The target is BolA, a DNA-binding transcriptional regulator from Alphaproteobacteria.

Target sequence: MNRKKRIESLLLKNFINWKFTVIDNSAQHSGHNNFDGTQETHFCIIIKKPFSSKDNRISIHRKIYKLLKDDFQNGLHALEIKIAN

Starting nanobody, numbered sequentially along the chain: EVQLVESGGGLVQAGGSLRLFCAASGFNVDNFAVSWLRQAPGKRREWVALIASDSLTTYADSVKDRFTISRDNAKNTVSLQMNSLKPEDTAIYFCARLDFGRLSRYVSDYHYWGQGTQVTVSS

This is the structural model for those sequences.
């Protein structure tokens, strides 16, 4: 399972009925990963908070960071989380 | 104003230990990812370790299992415990912060920097 699909699966399981988009930005950052040869190193997650959720911005970030702990230890080098209205 | 001030650097024998401290002001260290980075003489600045807002930690391969990054929210500080030091760990160590909602191992993504603290490991 590639990293994009892995992240999507984790978000689906843990943010039920939220809308999100996972973007692989790794090709746009080729200079960042040129020495170790790793792929799928840069991601952006755009996530829309439903009106029913009581989560704040910090709690959403912390939840996503916990889900991706193994990825950050295994080749994920950069992540941006954008919370849409 | 965001400020980061490093301390705890010094001269140490190979195999020894040091603990670095980063005092932060103008933001809460528990709300942002903070990293230690280092620059050896004549080399590019490189990322060493990161602690995220949920206390997730990650390390450069060269320091893994020897260095530990930690955070004290009450003192608004980030620390780097450095064990089993080697001469190649000799560098100026910087504390740096990312923008809200970002994690990155790349120096170019950091826009808030301390002035650095010198660590020298003698053989």
């Amino acid at each position: 399972m590639n990293r994009k699909k892995r992240i999507e699966s984790l978000l689906l399981k843990n943010f039920i009925n939220w809308k999100f988009t996972v973007i692989d930005n790794s090709a746009q950052h080729s200079g960042h990963n040129n020495f170790d040869g790793t792929q799928e190193t840069h991601f952006c997650i755009i996530i829309k908070k439903p009106f029913s959720s009581k989560d704040n911005r910090i709690s959403i970030h912390r939840k996503i960071y916990k889900l991706l702990k193994d990825d950050f230890q295994n080749g994920l080098h950069a992540l941006e989380i954008k919370i849409a209205n | 104003e965001v400020q980061l001030v490093e301390s705890g650097g010094g001269l140490v024998q190979a195999g020894g230990s040091l603990r670095l401290f980063c005092a932060a002001s103008g933001f809460n260290v528990d709300n942002f990812a903070v990293s230690w980075l280092r620059q050896a003489p004549g080399k590019r600045r490189e990322w060493v370790a990161l602690i995220a807002s949920d206390s997730l930690t990650t390390y450069a391969d060269s320091v893994k299992d020897r260095f530990t990054i930690s955070r004290d929210n009450a003192k608004n500080t980030v620390s780097l415990q450095m064990n089993s030091l080697k001469p190649e760990d000799t560098a100026i160590y910087f504390c740096a912060r990312l923008d809200f909602g970002r994690l990155s191992r790349y120096v170019s993504d950091y826009h808030y920097w301390g002035q650095g603290t010198q660590v020298t490991v003698s053989s």

All structures and binding outcomes here are computed predictions, not measurements.

## Step 1: Thr58Tyr

Is the nanobody with Thr58Tyr better, worse or the same as the starting design? Better, by prediction, and it becomes the current lead.

In the binder's CDR2, Thr58 only grazes target Phe72 and Gln73. Tyrosine rests against both, probably because its large ring spans a gap that threonine cannot. The design improves even though binder Asp54 stops packing against target Lys66.

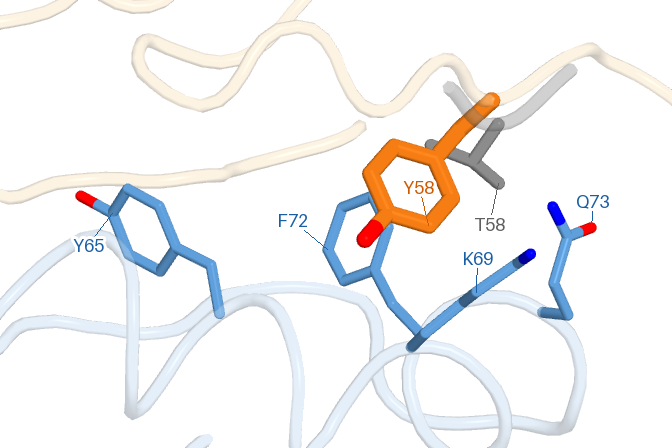
Thr58Tyr, with the old side chain in gray, the new one in orange, and target Tyr65, Lys69, Phe72 and Gln73 in blue. Only one of the repeated predictions is pictured each time, with dashes for its possible hydrogen bonds; the description keeps to bonds found in a majority of the models.

## Step 2: Tyr106His

What does Tyr106His do to binding? It is predicted to impair it severely.

Tyr106, in CDR3, nestles among target Asn34, His42, His77 and Ala78 and hydrogen-bonds to His77. With histidine, the binder has no reliable placement on BolA. The smaller, more polar ring may fill this space poorly.

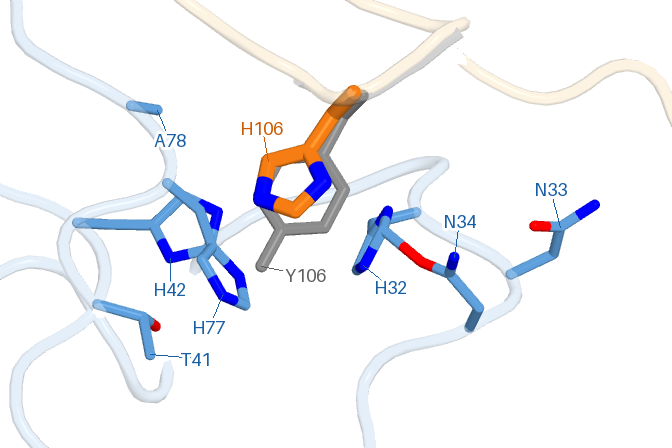
Tyr106His beside target Asn34, His42, His77 and Ala78.

## Step 3: Tyr106Phe

Is Tyr106Phe a gain, a loss or neutral? A large loss in predicted binding.

Phenylalanine keeps the ring and drops only the hydroxyl, yet the modelled complex becomes uncertain. This suggests that the hydroxyl matters, plausibly through the hydrogen bond to target His77.

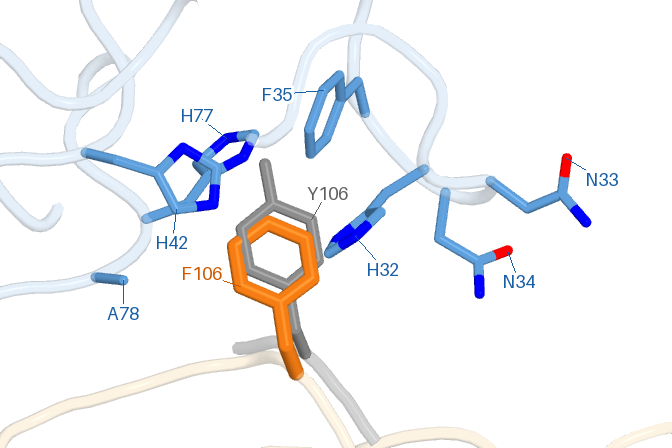
Tyr106Phe with target Asn34, Phe35, His42 and His77.

## Step 4: Arg105Thr

Is Arg105Thr harmful or helpful? Very harmful, the prediction suggests.

Arg105 in CDR3 lies against target Phe72 and His77, hydrogen-bonds to the backbone of Phe72, and pairs its own backbone with that of His77. The threonine variant cannot be placed with confidence. Its short, branched side chain probably lacks the reach to replace arginine.

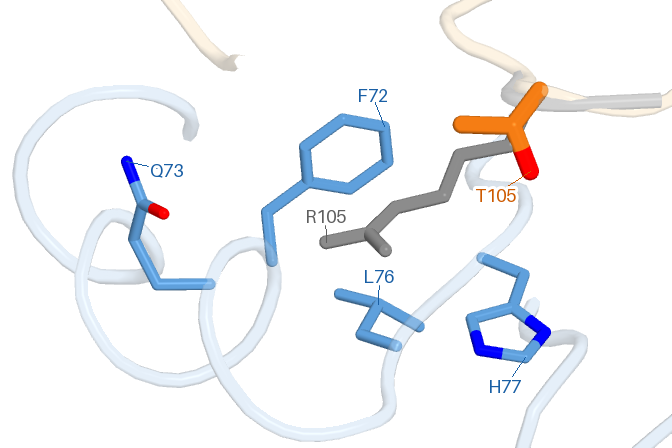
Arg105Thr overlaid on the earlier design's pose, near target Phe72 and His77.

## Step 5: Ser104Gly

Does Ser104Gly bind better than the current lead, worse or the same? Far worse, as modelled.

This small CDR3 serine touches target Ala78. Without its side chain, no dependable binding arrangement emerges. One modest contact hardly explains so large an effect, so glycine may also make the loop too flexible.

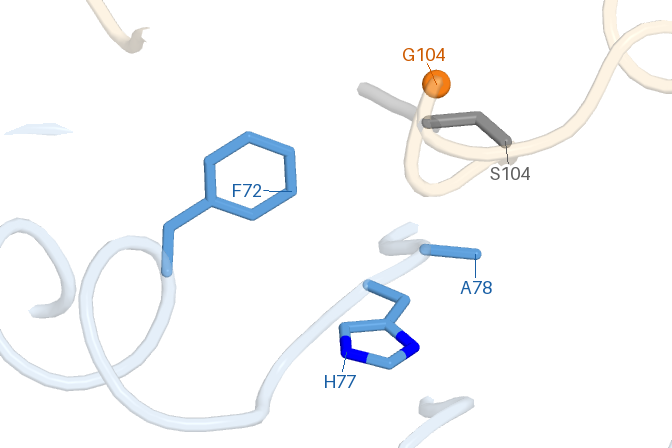
Ser104Gly overlaid on the earlier design's pose, near target Phe72, His77 and Ala78.

## Step 6: Tyr58Gln

How does binding respond to Tyr58Gln? It is expected to weaken.

The change removes the CDR2 ring that covers target Phe72 and Gln73, and the binder's position becomes uncertain. Glutamine is fairly long, but it is flexible and polar, so a broad aromatic face may count for more than length.

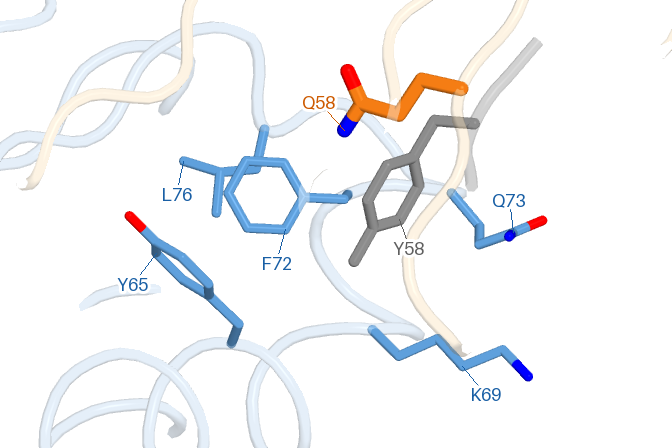
Tyr58Gln alongside target Lys69, Phe72 and Gln73.

## Step 7: Phe100Leu

Should Phe100Leu count as a gain, a loss or neutral? A large predicted gain, and it joins Tyr58 in the current lead.

Phe100 in CDR3 leans on Ile58 and His61 of a target helix. Leucine keeps only the His61 contact here, while binder Asn31 in CDR1 picks up target Ile58. A smaller hydrophobic side chain may let the loops settle more comfortably, though the contacts alone do not explain the size of the gain.

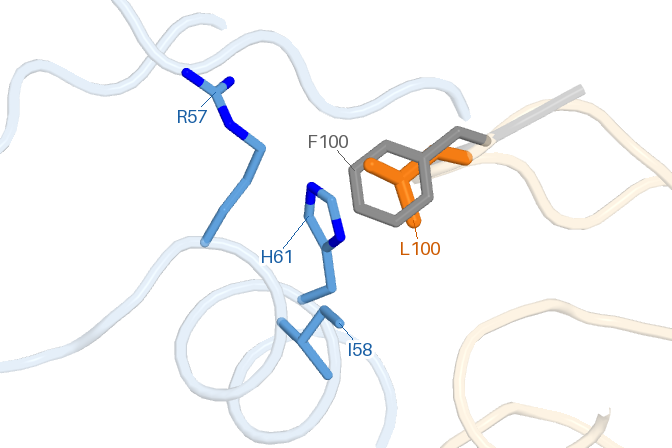
Phe100Leu next to target Arg57, Ile58 and His61.

## Step 8: Arg102Ser

Does Arg102Ser help or hurt? It hurts predicted binding badly.

Arg102 in CDR3 runs along target Glu80, and its backbone hydrogen-bonds to target Tyr65. The serine variant yields no trustworthy complex. A long, positive side chain suits an acidic neighbour, and losing both length and charge is the likely cost.

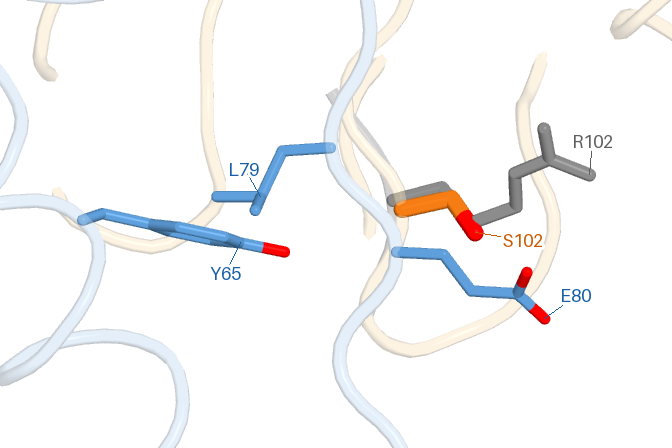
Arg102Ser with target Tyr65, Leu79 and Glu80.

## Step 9: Arg105Leu

Is Arg105Leu better than the current lead, worse or level with it? Far worse, according to the prediction.

Leucine preserves the packing and backbone hydrogen bond with target His77 but loses both interactions with target Phe72. Binder Leu103 also stops packing against target Leu79. Hydrophobic bulk seems a poor substitute for arginine's reach and hydrogen-bonding tip.

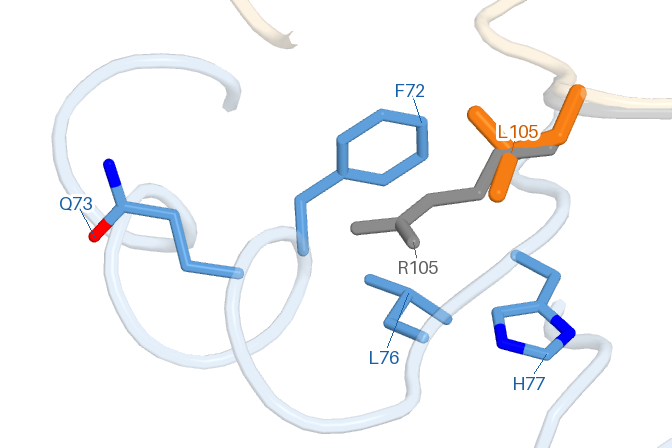
Arg105Leu among target Phe72, Gln73, Leu76 and His77.

## Step 10: Arg102Phe

What is the effect of Arg102Phe? Computed binding is greatly impaired.

Phenylalanine offers the bulk that serine lacks, yet it too leaves the binding geometry in doubt. Neither replacement can complement the negative charge of target Glu80, which suggests that size alone is not enough here.

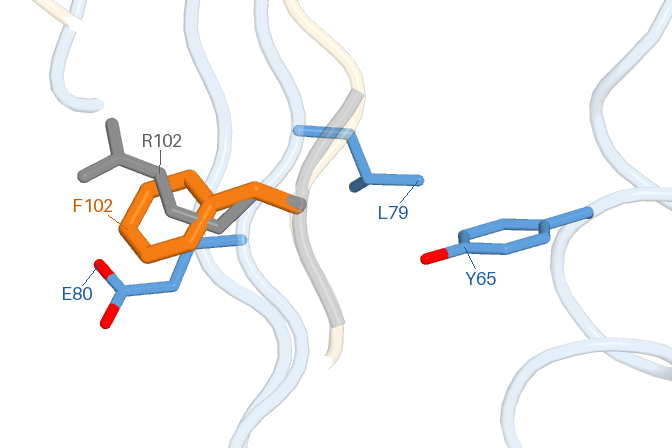
Arg102Phe beside target Tyr65, Leu79 and Glu80.

## Step 11: Arg105Gly

Gain, loss or neutral: which is Arg105Gly? A heavy loss, by prediction.

Glycine removes the side chain that lies across target Phe72 and His77, and no convincing placement remains. Together with threonine and leucine, it points to a need for arginine's long, charged side chain as well as its backbone.

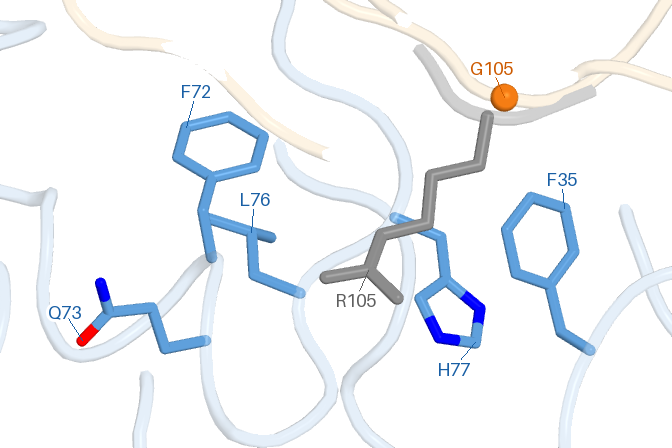
Arg105Gly near target Phe35, Phe72 and His77.

## Step 12: Ser108Thr

Is Ser108Thr helpful or harmful? Neither, apparently: predicted binding is about the same, and the current lead keeps serine.

Neither residue holds a lasting contact with BolA from this CDR3 position, which may be why an extra methyl group matters little. The packing of binder Leu103 against target Leu79 disappears without an evident penalty.

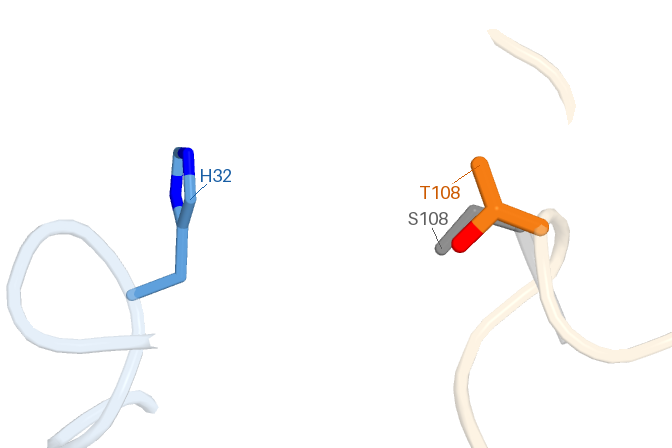
Ser108Thr shown with target His32.

## Step 13: Leu56Ser

Does Leu56Ser leave the binder better, worse or the same? Better, as modelled, and the current lead takes on the change.

Both residues touch target Lys69 from CDR2, but with serine present, binder Tyr58 reaches Lys69 too. A small polar side chain may suit this charged neighbour while leaving more room for the tyrosine ring.

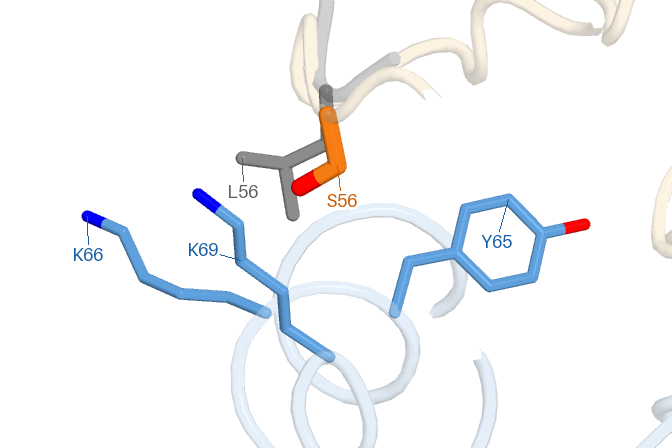
Leu56Ser alongside target Tyr65, Lys66 and Lys69.

## Step 14: Tyr58Gly

What happens to binding with Tyr58Gly? It is predicted to suffer.

Tyr58 now covers target Lys69, Phe72 and Gln73, whereas glycine merely brushes Gln73. The backbone of binder Thr57 gains a hydrogen bond to target Gln73, but that seems too little to repay the lost aromatic surface.

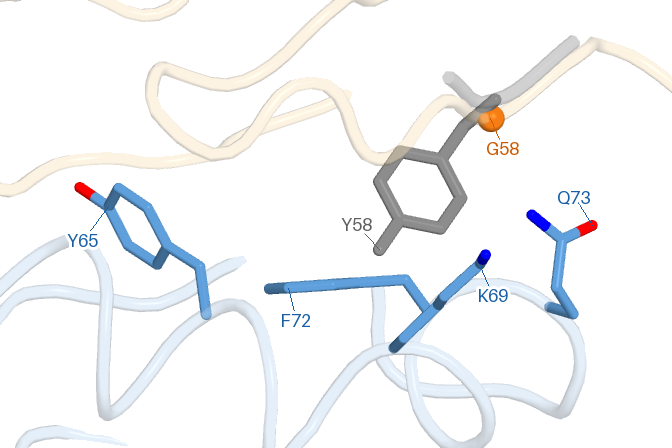
Tyr58Gly with target Lys69, Phe72 and Gln73.

## Step 15: Gly101Thr

Does Gly101Thr bring a gain, a loss or no difference? A loss in modelled binding.

Both residues form a backbone-to-backbone hydrogen bond from CDR3 to Ile81 in a target strand, so the contacts do not explain the result. Glycine may allow a loop shape that branched threonine strains.

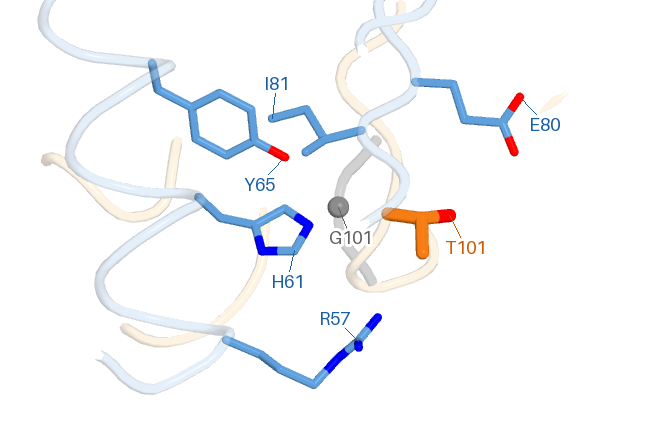
Gly101Thr near target His61, Glu80 and Ile81.

## Step 16: Asp54Val

Does Asp54Val harm or help? It appears to harm predicted binding.

Asp54 in CDR2 sits against target Arg62, Tyr65 and Lys66 and hydrogen-bonds to the Lys66 backbone. Valine retains Arg62 and Tyr65 but loses Lys66 entirely. This positively charged stretch of helix probably prefers an acidic partner to a nonpolar one.

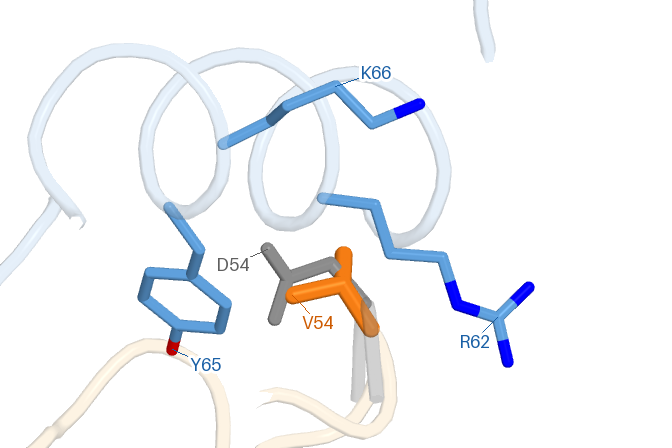
Asp54Val beside target Arg62, Tyr65 and Lys66.

## What BolA wants from a binder

The best design in the series carries Leu56Ser + Thr58Tyr + Phe100Leu and is predicted to bind far better than the start, with a confidently modelled interface.

Its sequence: EVQLVESGGGLVQAGGSLRLFCAASGFNVDNFAVSWLRQAPGKRREWVALIASDSSTYYADSVKDRFTISRDNAKNTVSLQMNSLKPEDTAIYFCARLDLGRLSRYVSDYHYWGQGTQVTVSS

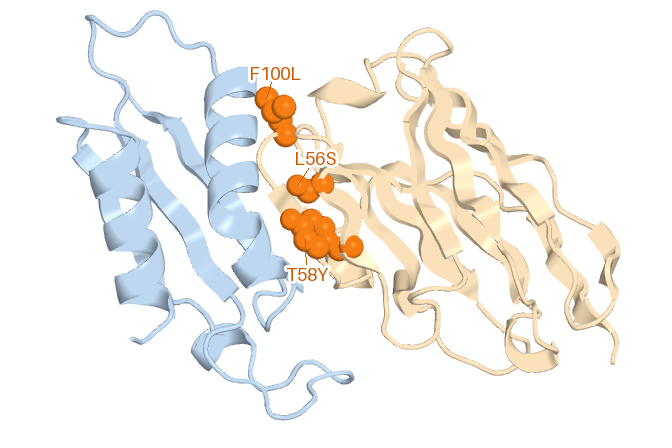
The whole final complex, with BolA in pale blue, the binder in pale orange and the side chains of Leu56Ser + Thr58Tyr + Phe100Leu as orange spheres.

The predictions favor a CDR3 that pairs backbone to backbone with the target, joining binder Gly101, Leu103 and Arg105 to target Ile81, Leu79 and His77, respectively. Along that loop, they prefer leucine to phenylalanine at 100 and glycine to threonine at 101. They also favor Arg102 for a salt bridge with target Glu80, Ser104 beside target Ala78, Arg105 reaching the backbone of target Phe72, and Tyr106 complete with its hydroxyl. Binder Leu103 supplies hydrophobic packing against target Tyr65, Phe72 and Leu79, though no step tests it.

On the target's helical surface, the favored CDR2 has acidic Asp54, small Ser56 and aromatic Tyr58. Binder Asp30, Asn31 and Ser53 add polar contacts with target Arg62, also untested.

Above all, the predictions argue against replacing binder Arg102, Ser104, Arg105 or Tyr106, where every change tried is very costly. Giving up the ring at 58, adding a branched side chain at 101 or putting valine at 54 carries a smaller but clear predicted penalty.